A helical minibinder against a DUF1145 protein

How does a small, highly charged protein grip a surface that is mostly grease? The target, a DUF1145 domain-containing protein from a Myxococcales bacterium, offered a long stretch of aliphatic and aromatic side chains, interrupted by a few polar and charged groups. A binder had to cover the former while accommodating the latter. Every structure and binding outcome here was computed, and none was measured.

The target sequence: MFILKGAPLQAARAAVLAGWGVGVAAWFVPGLASQRWIVPTLVGIHAIECFAFLPLLRKTGRDGNADLPMLLIFGAVHYLSLDRTPANSDAAEPS

The starting binder: SEREFIEDEVKEMKKILKIPAKIIKFLKEEAAAGGPPPPGPLAIFMAEAEYSIVKTAAEAKEAELAQ

The two are predicted to dock like this:
């Protein structure tokens, strides 16, 4: 799969944020009780994605501290939005 | 090398697909049971979307390795 960018990326980010918004609101709005499942679902999936993807991003020379919040919020959407070139490739050499 | 990195990506993507798949199954079973309250369709949709985007990415990367 290619790098996720442009309008599809923005749509994916918006959809994820809408899901978080509804999921959080569900804990405070009695009529949204069925939507309370959203936050645990996102937390579970994104936590596993952090565990898998963060080490891969470190191999590209990225600072994991900058990517961690984005992976927790957006998960694979964030990972796939990045240009993922290994740090030791000729294209990534800083000389 | 870049090929080794792509191999690692595919391995990790395939490994983590097991979790969204299990969550989707669990959510659908809870919805079918009519639990108090059952999961709404948005939670299921978001889990399926997470599964689909990672699966599509893994398949695309596997195709790159086959070349």
């Amino acid at each position: 799969m290619f790098i996720l960018k442009g309008a599809p990326l923005q749509a994916a980010r918006a959809a994820v944020l809408a899901g978080w918004g509804v999921g959080v609101a569900a804990w405070f709005v009695p009529g949204l009780a069925s939507q309370r499942w959203i936050v645990p679902t996102l937390v579970g999936i994104h936590a596993i994605e952090c565990f898998a993807f963060l080490p891969l991003l470190r191999k590209t020379g990225r600072d994991g501290n900058a990517d961690l919040p984005m992976l927790l919020i957006f998960g694979a959407v964030h990972y796939l939005s990045l240009d993922r070139t290994p740090a030791n490739s000729d294209a990534a050499e800083p000389s | 090398s870049e090929r080794e990195f792509i191999e690692d990506e595919v391995k990790e993507m395939k490994k983590i697909l097991k979790i969204p798949a299990k969550i989707i199954k669990f959510l659908k079973e809870e919805a079918a049971a009519g639990g108090p309250p059952p999961p709404g369709p948005l939670a299921i949709f978001m889990a399926e979307a997470e599964y689909s985007i990672v699966k599509t990415a893994a398949e695309a990367k596997e195709a790159e390795l086959a070349q």

The binder had two helices joined by a proline-rich loop. Its first helix ran from the target's Lys59 and Arg84, past Phe53 and Ile45, to Trp37. The loop lay against target Ser34 and Trp37, and the second helix returned toward target Leu80. Each step made replacements in the best design so far, the incumbent, and was compared with it.

Step 1. Glu12Val changed a first-helix glutamate that lay against the target's Leu56. The predicted effect on binding was nil. Valine kept that contact and added target Ala52 and Phe53, while binder Met46 lost target Val16. The patch apparently accepted a nonpolar side chain without rewarding it, and the incumbent stayed.

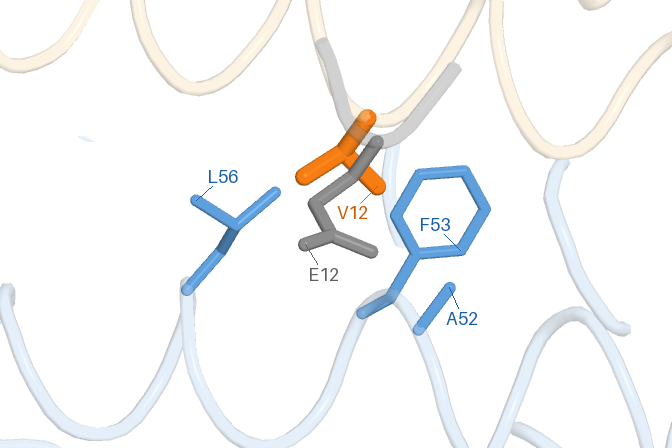
Glu12Val beside target Ala52, Phe53 and Leu56, with the old side chain gray, the new one orange and target residues blue. Throughout, dashed lines are the polar contacts of just the one model drawn; some don't hold up in repeat predictions, and the text doesn't count them.

Step 2. Glu30Asp, in the first helix, came with Pro39Leu, in the loop; both original residues touched target Trp37. Predicted affinity fell below the incumbent's. Aspartate made no lasting contact, leucine only grazed target Ser34 and Trp37, and binder Pro37 left target Ala33 and Ser34. The loop may have been unseated, though neither replacement could be blamed individually.

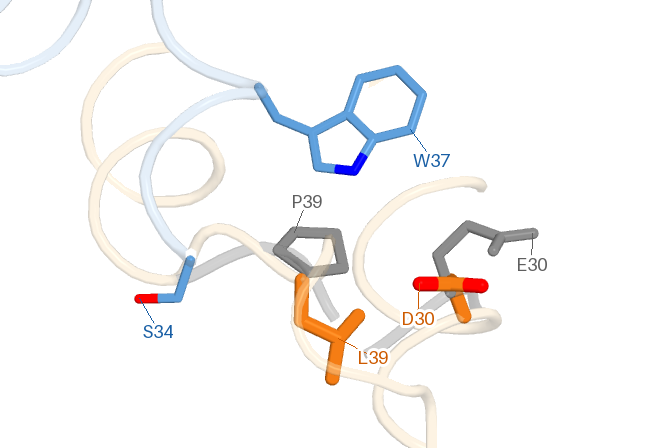
Glu30Asp and Pro39Leu with target Ser34 and Trp37.

Step 3. Leu27Ile altered another first-helix residue resting on target Trp37. The model left the binder holding the target far less tightly. Isoleucine did not maintain the contact, and further along the helix, Ile16 lost target Ile48 while Pro20 and Ile23 lost target Ile45. Branching nearer the backbone probably spoiled the fit against the indole and shifted the helix.

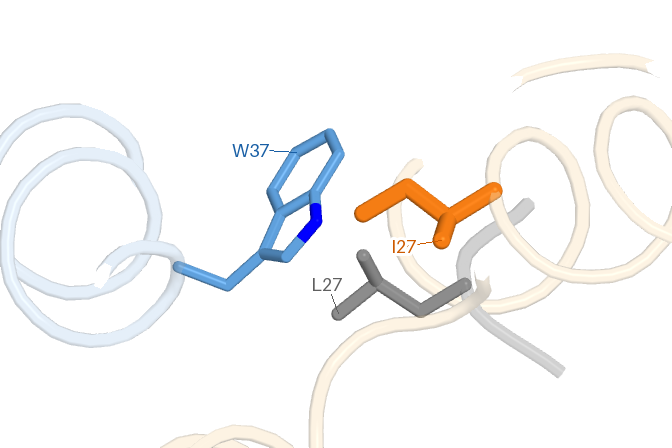
Leu27Ile and target Trp37, with the old binder laid onto the new pose.

Step 4. Ser52Ala changed a second-helix serine that had no persistent contact with the target. The computed effect on binding was negligible. Alanine made none either, so the position presumably lay outside the interface. Serine stayed.

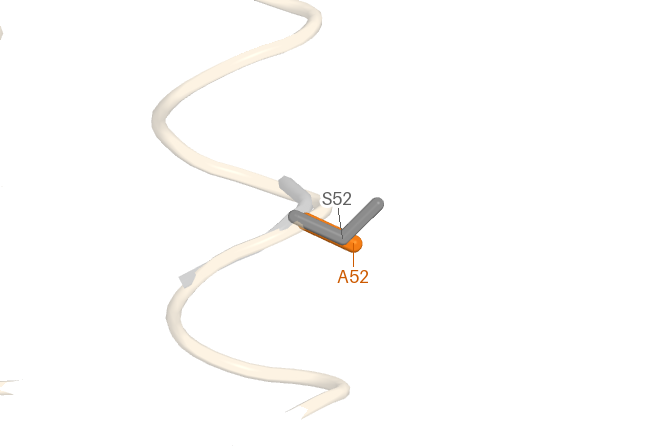
Ser52Ala, with no target residue near enough to be drawn.

Step 5. Ile53Trp enlarged a second-helix residue that touched target Leu80. Predicted affinity held at about the incumbent's level. Tryptophan reached target Ala12, Val16 and Val77 instead, while binder Glu30 lost target Trp37 and binder Met46 lost target Gly19. There seemed to be room for a large ring but no net benefit, and it was not kept.

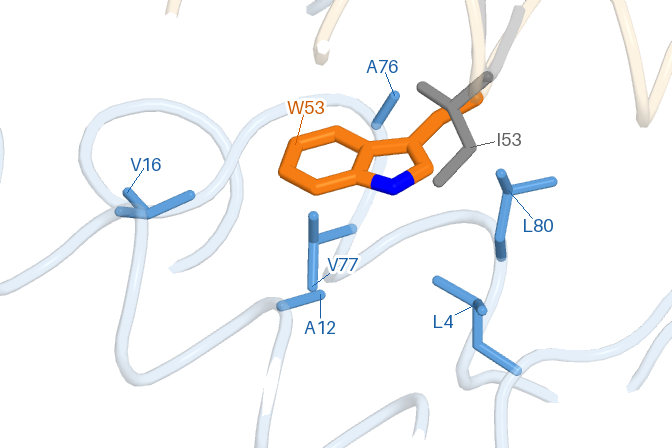
Ile53Trp among target Leu4, Ala12, Val16, Ala76, Val77 and Leu80.

Step 6. Ala57Val, one turn further along, also changed a neighbor of target Leu80. In the model, the binder held on about as tightly as before. Valine kept Leu80 and added target Phe2, but binder Ile53 lost Leu80. The extra bulk may simply have redistributed the packing, and alanine remained.

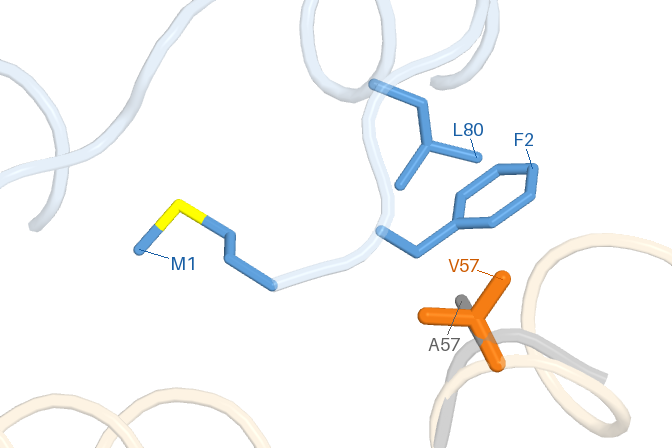
Ala57Val near target Met1, Phe2 and Leu80.

Step 7. Ile19Thr changed a first-helix residue packed against target Ile48. The predicted effect on binding was strongly unfavorable. Threonine still touched Ile48, and binder Glu12 gained target Ala52, but binder Ile16 lost Ile48, and Pro20 and Ile23 lost target Ile45. A smaller, hydroxyl-bearing side chain was probably a poor partner for this hydrocarbon ridge, loosening its neighbors too.

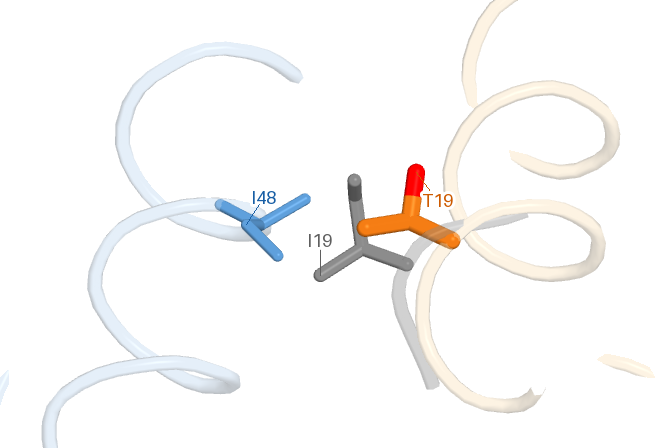
Ile19Thr beside target Ile48.

Step 8. Glu12Val returned with Pro20Ile; in the first helix, the glutamate touched target Leu56 and the proline target Ile45. Predicted affinity rose, and this design became the incumbent. Val12 again met target Ala52, Phe53 and Leu56, Ile20 kept Ile45, and binder Thr56 gained target Phe2, although binder Ile16 lost Ile48 and Ile23 lost Ile45.

Since Glu12Val alone had changed little, Pro20Ile probably made the difference, by itself or in concert with the valine. Proline lacks the amide hydrogen that a helix needs, so isoleucine may have regularized the backbone while preserving a nonpolar contact.

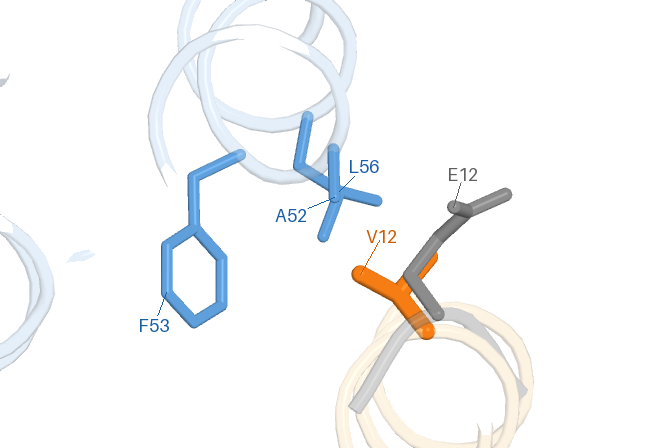
Glu12Val with target Ala52, Phe53 and Leu56.

Step 9. Asp8Thr changed a first-helix aspartate that formed a salt bridge with target Lys59. The modelled grip stayed about as tight. Threonine packed against target Leu56 instead, and binder Glu64 picked up target Met1. The ion pair was apparently replaceable, perhaps because water competes well for such charges. Aspartate stayed.

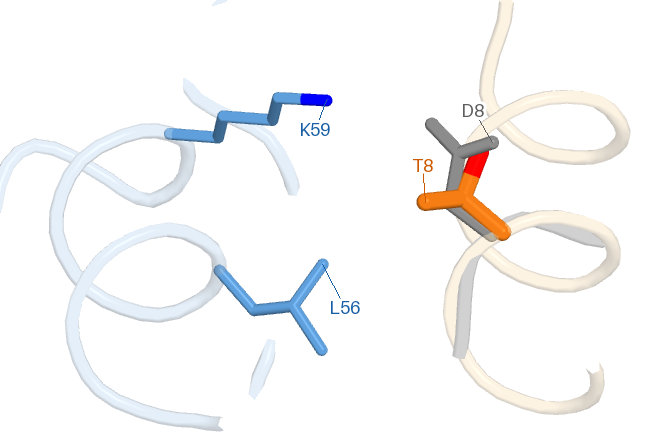
Asp8Thr near target Leu56 and Lys59.

Step 10. Lys61Asn changed a second-helix lysine lying close to the target's likewise positive Arg84. The predicted effect on binding was favorable, making this the new incumbent. Asparagine hydrogen-bonded to the backbone of target Phe2, binder Phe5 and Ile6 gained target Met1, and binder Glu9 gained target Leu56. Relief of repulsion and anchoring of the target's amino terminus may both have contributed.

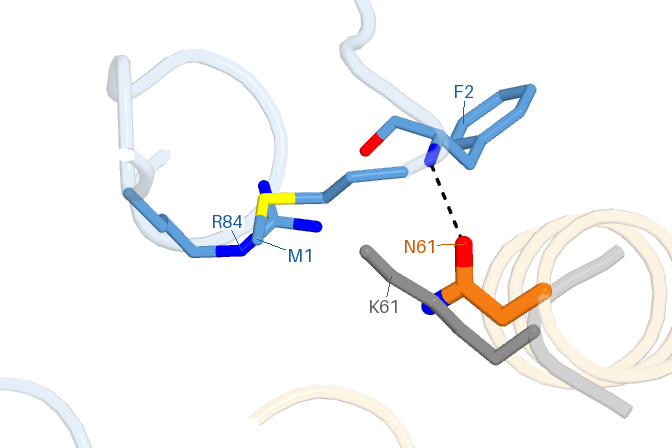
Lys61Asn with target Met1, Phe2 and Arg84.

Step 11. Pro39Ala changed the loop proline resting on target Trp37. Computed affinity dropped relative to the incumbent. Alanine still touched Trp37, but binder Pro37 left target Ala33 and Ser34, and Pro38 lost its backbone hydrogen bond to Ser34. As step 2 also suggested, the ring at position 39 probably helped hold the loop in shape.

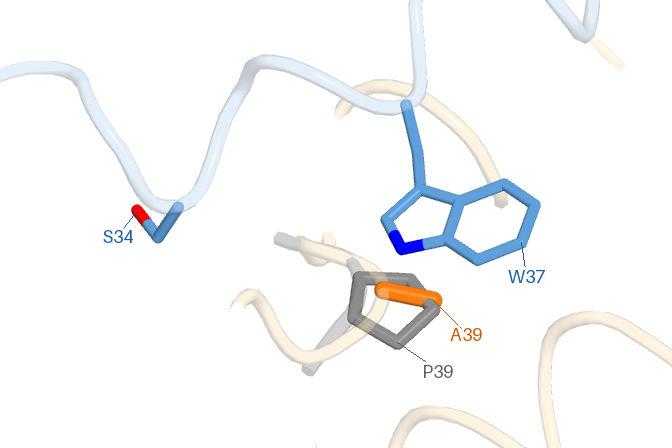
Pro39Ala beside target Ser34 and Trp37.

Step 12. Phe5Ala accompanied Glu50His. The first-helix phenylalanine touched target Met1, Leu56, Lys59, Thr60 and Arg84. The second-helix glutamate packed against target Ile45, hydrogen-bonded to His46 and sat near the like-charged Glu49. The binder was predicted to hold about as tightly, so the incumbent stood.

Ala5 touched only target Pro86, while His50 kept Ile45 and the His46 bond without the repulsion. Binder Ile23, Ile53 and Thr56 also lost contacts. Either Phe5 mattered less than its reach suggested, or the replacements offset each other.

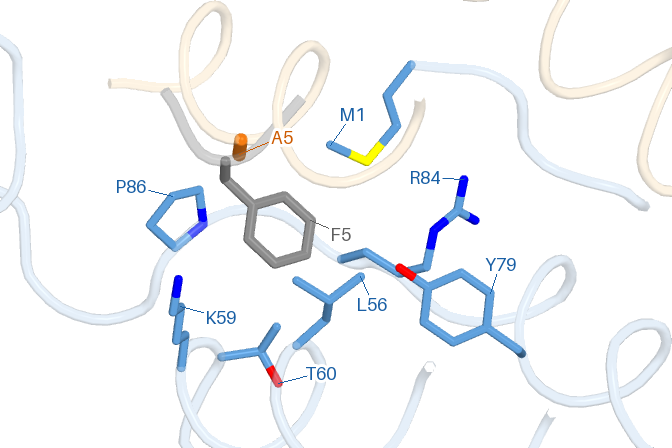
Phe5Ala among target Met1, Leu56, Lys59, Thr60, Tyr79, Arg84 and Pro86.

Step 13. Pro37Gln came with Glu50Gln. The loop proline touched target Ala33 and Ser34, with a backbone hydrogen bond to Trp37; the glutamate again lay by target Ile45, His46 and Glu49. The computed effect was neutral, and neither replacement was kept.

Gln37 retained the Trp37 bond and added one to the Ala33 backbone, perhaps compensating as binder Pro38 lost its Ser34 bond and Glu30 left Trp37. Gln50 kept only Ile45, shedding both the repulsion and the His46 bond, possibly an even trade.

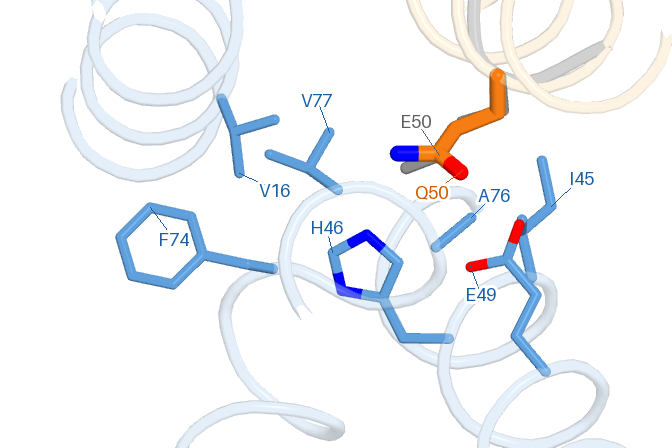
Glu50Gln near target Ile45, His46, Glu49 and Ala76.

Step 14. Ile20Leu and Glu50Met changed residues on opposite helices that both touched target Ile45, the glutamate also bonding to His46. Predicted affinity was essentially retained, leaving the incumbent in place. Leu20 kept Ile45, and Met50 packed against target Glu49 and Ala76. Binder Met46 gained target Val16, while Ile53 lost target Leu4 and Leu80. Leucine plausibly served the helix much as isoleucine had.

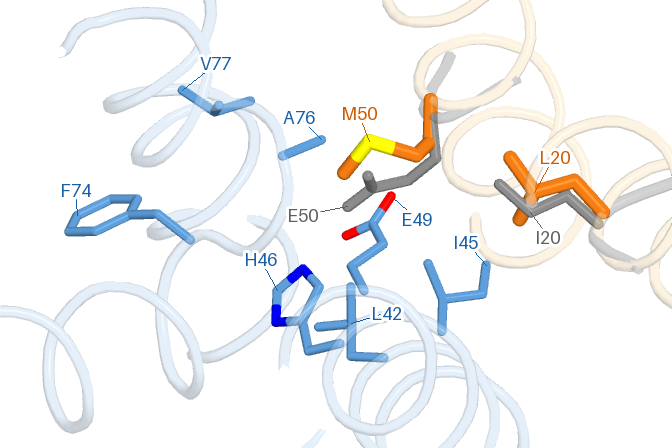
Ile20Leu and Glu50Met near target Leu42, Ile45, His46, Glu49 and Ala76.

Step 15. Glu30Gly removed the first-helix side chain lying against target Trp37. The model left the binder less tightly bound. Glycine made no lasting contact, binder Leu27 lost Trp37, and binder Pro37 and Pro38 lost their hold on target Ser34. The glutamate's own contact had vanished harmlessly in steps 5 and 13, so its larger role may have been to stabilize the helix leading into the loop, which glycine and aspartate both do poorly.

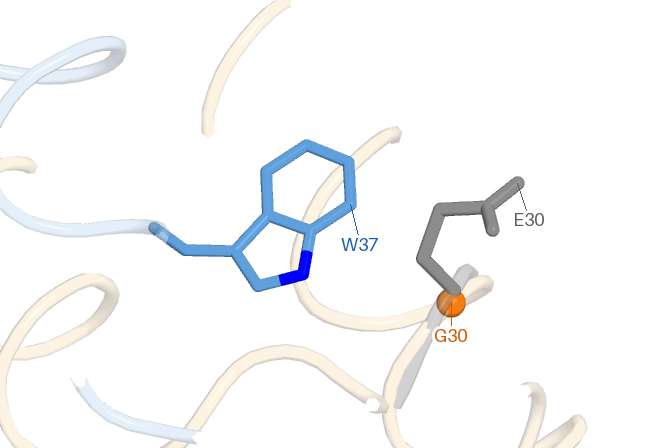
Glu30Gly beside target Trp37.

Step 16. Glu2Trp came with Glu50Val. Glu2, at the start of the first helix, only brushed target Met1, while Glu50 met target Ile45 and His46, near Glu49. The predicted effect on binding was sharply unfavorable. Trp2 merely grazed target Met1 and Pro86, and Val50 scarcely reached Ile45 and Glu49. Binder Ile20 and Ile23 lost Ile45, and Ile53 lost target Leu4. Valine may have been too short where longer side chains were tolerated, but the tryptophan could not be ruled out.

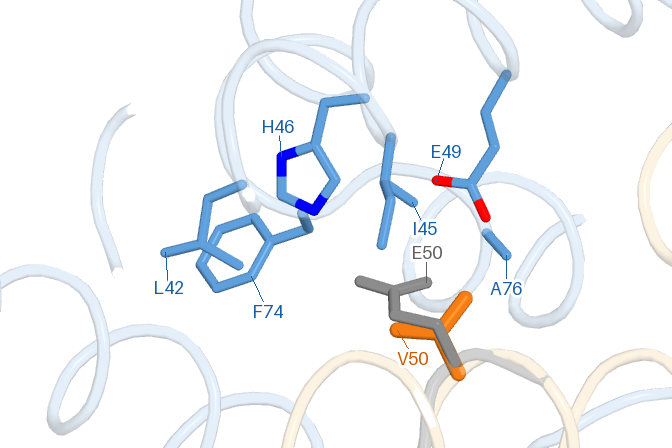
Glu50Val near target Leu42, Ile45, His46 and Glu49.

The best design was that of step 10, carrying Glu12Val, Pro20Ile and Lys61Asn. It was predicted to bind far better than the start, with a confidently modelled interface.

Its sequence: SEREFIEDEVKVMKKILKIIAKIIKFLKEEAAAGGPPPPGPLAIFMAEAEYSIVKTAAEANEAELAQ

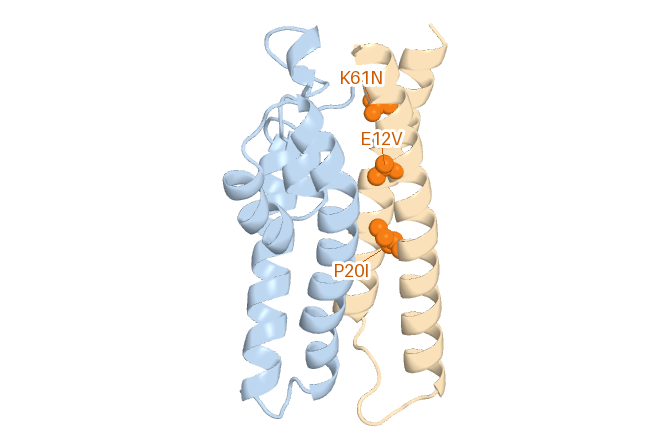
The final complex, with the target pale blue, the binder pale orange and side chains that differ from the start as orange spheres.

What, then, did this target want? The predictions favored a continuous nonpolar face along the binder's first helix: isoleucine at 19 against target Ile48, isoleucine or leucine at 20 against Ile45, and leucine at 27 against Trp37. Every large predicted loss involved binder positions 20 and 23 leaving Ile45 together. Around target Ser34 and Trp37, the models preferred a firm turn, supported by binder Glu30 and Pro39. Near the target's amino terminus and Arg84, they preferred a neutral hydrogen-bonding residue at 61.

Binder position 50 appeared to accept various longer side chains, though only paired replacements were tried, and extra bulk at 53 or 57 brought no predicted gain. The predictions argued against a small polar residue at 19, branching near the backbone at 27, glycine at 30, loss of the proline at 39 and lysine at 61, and more tentatively against proline at 20 and valine at 50.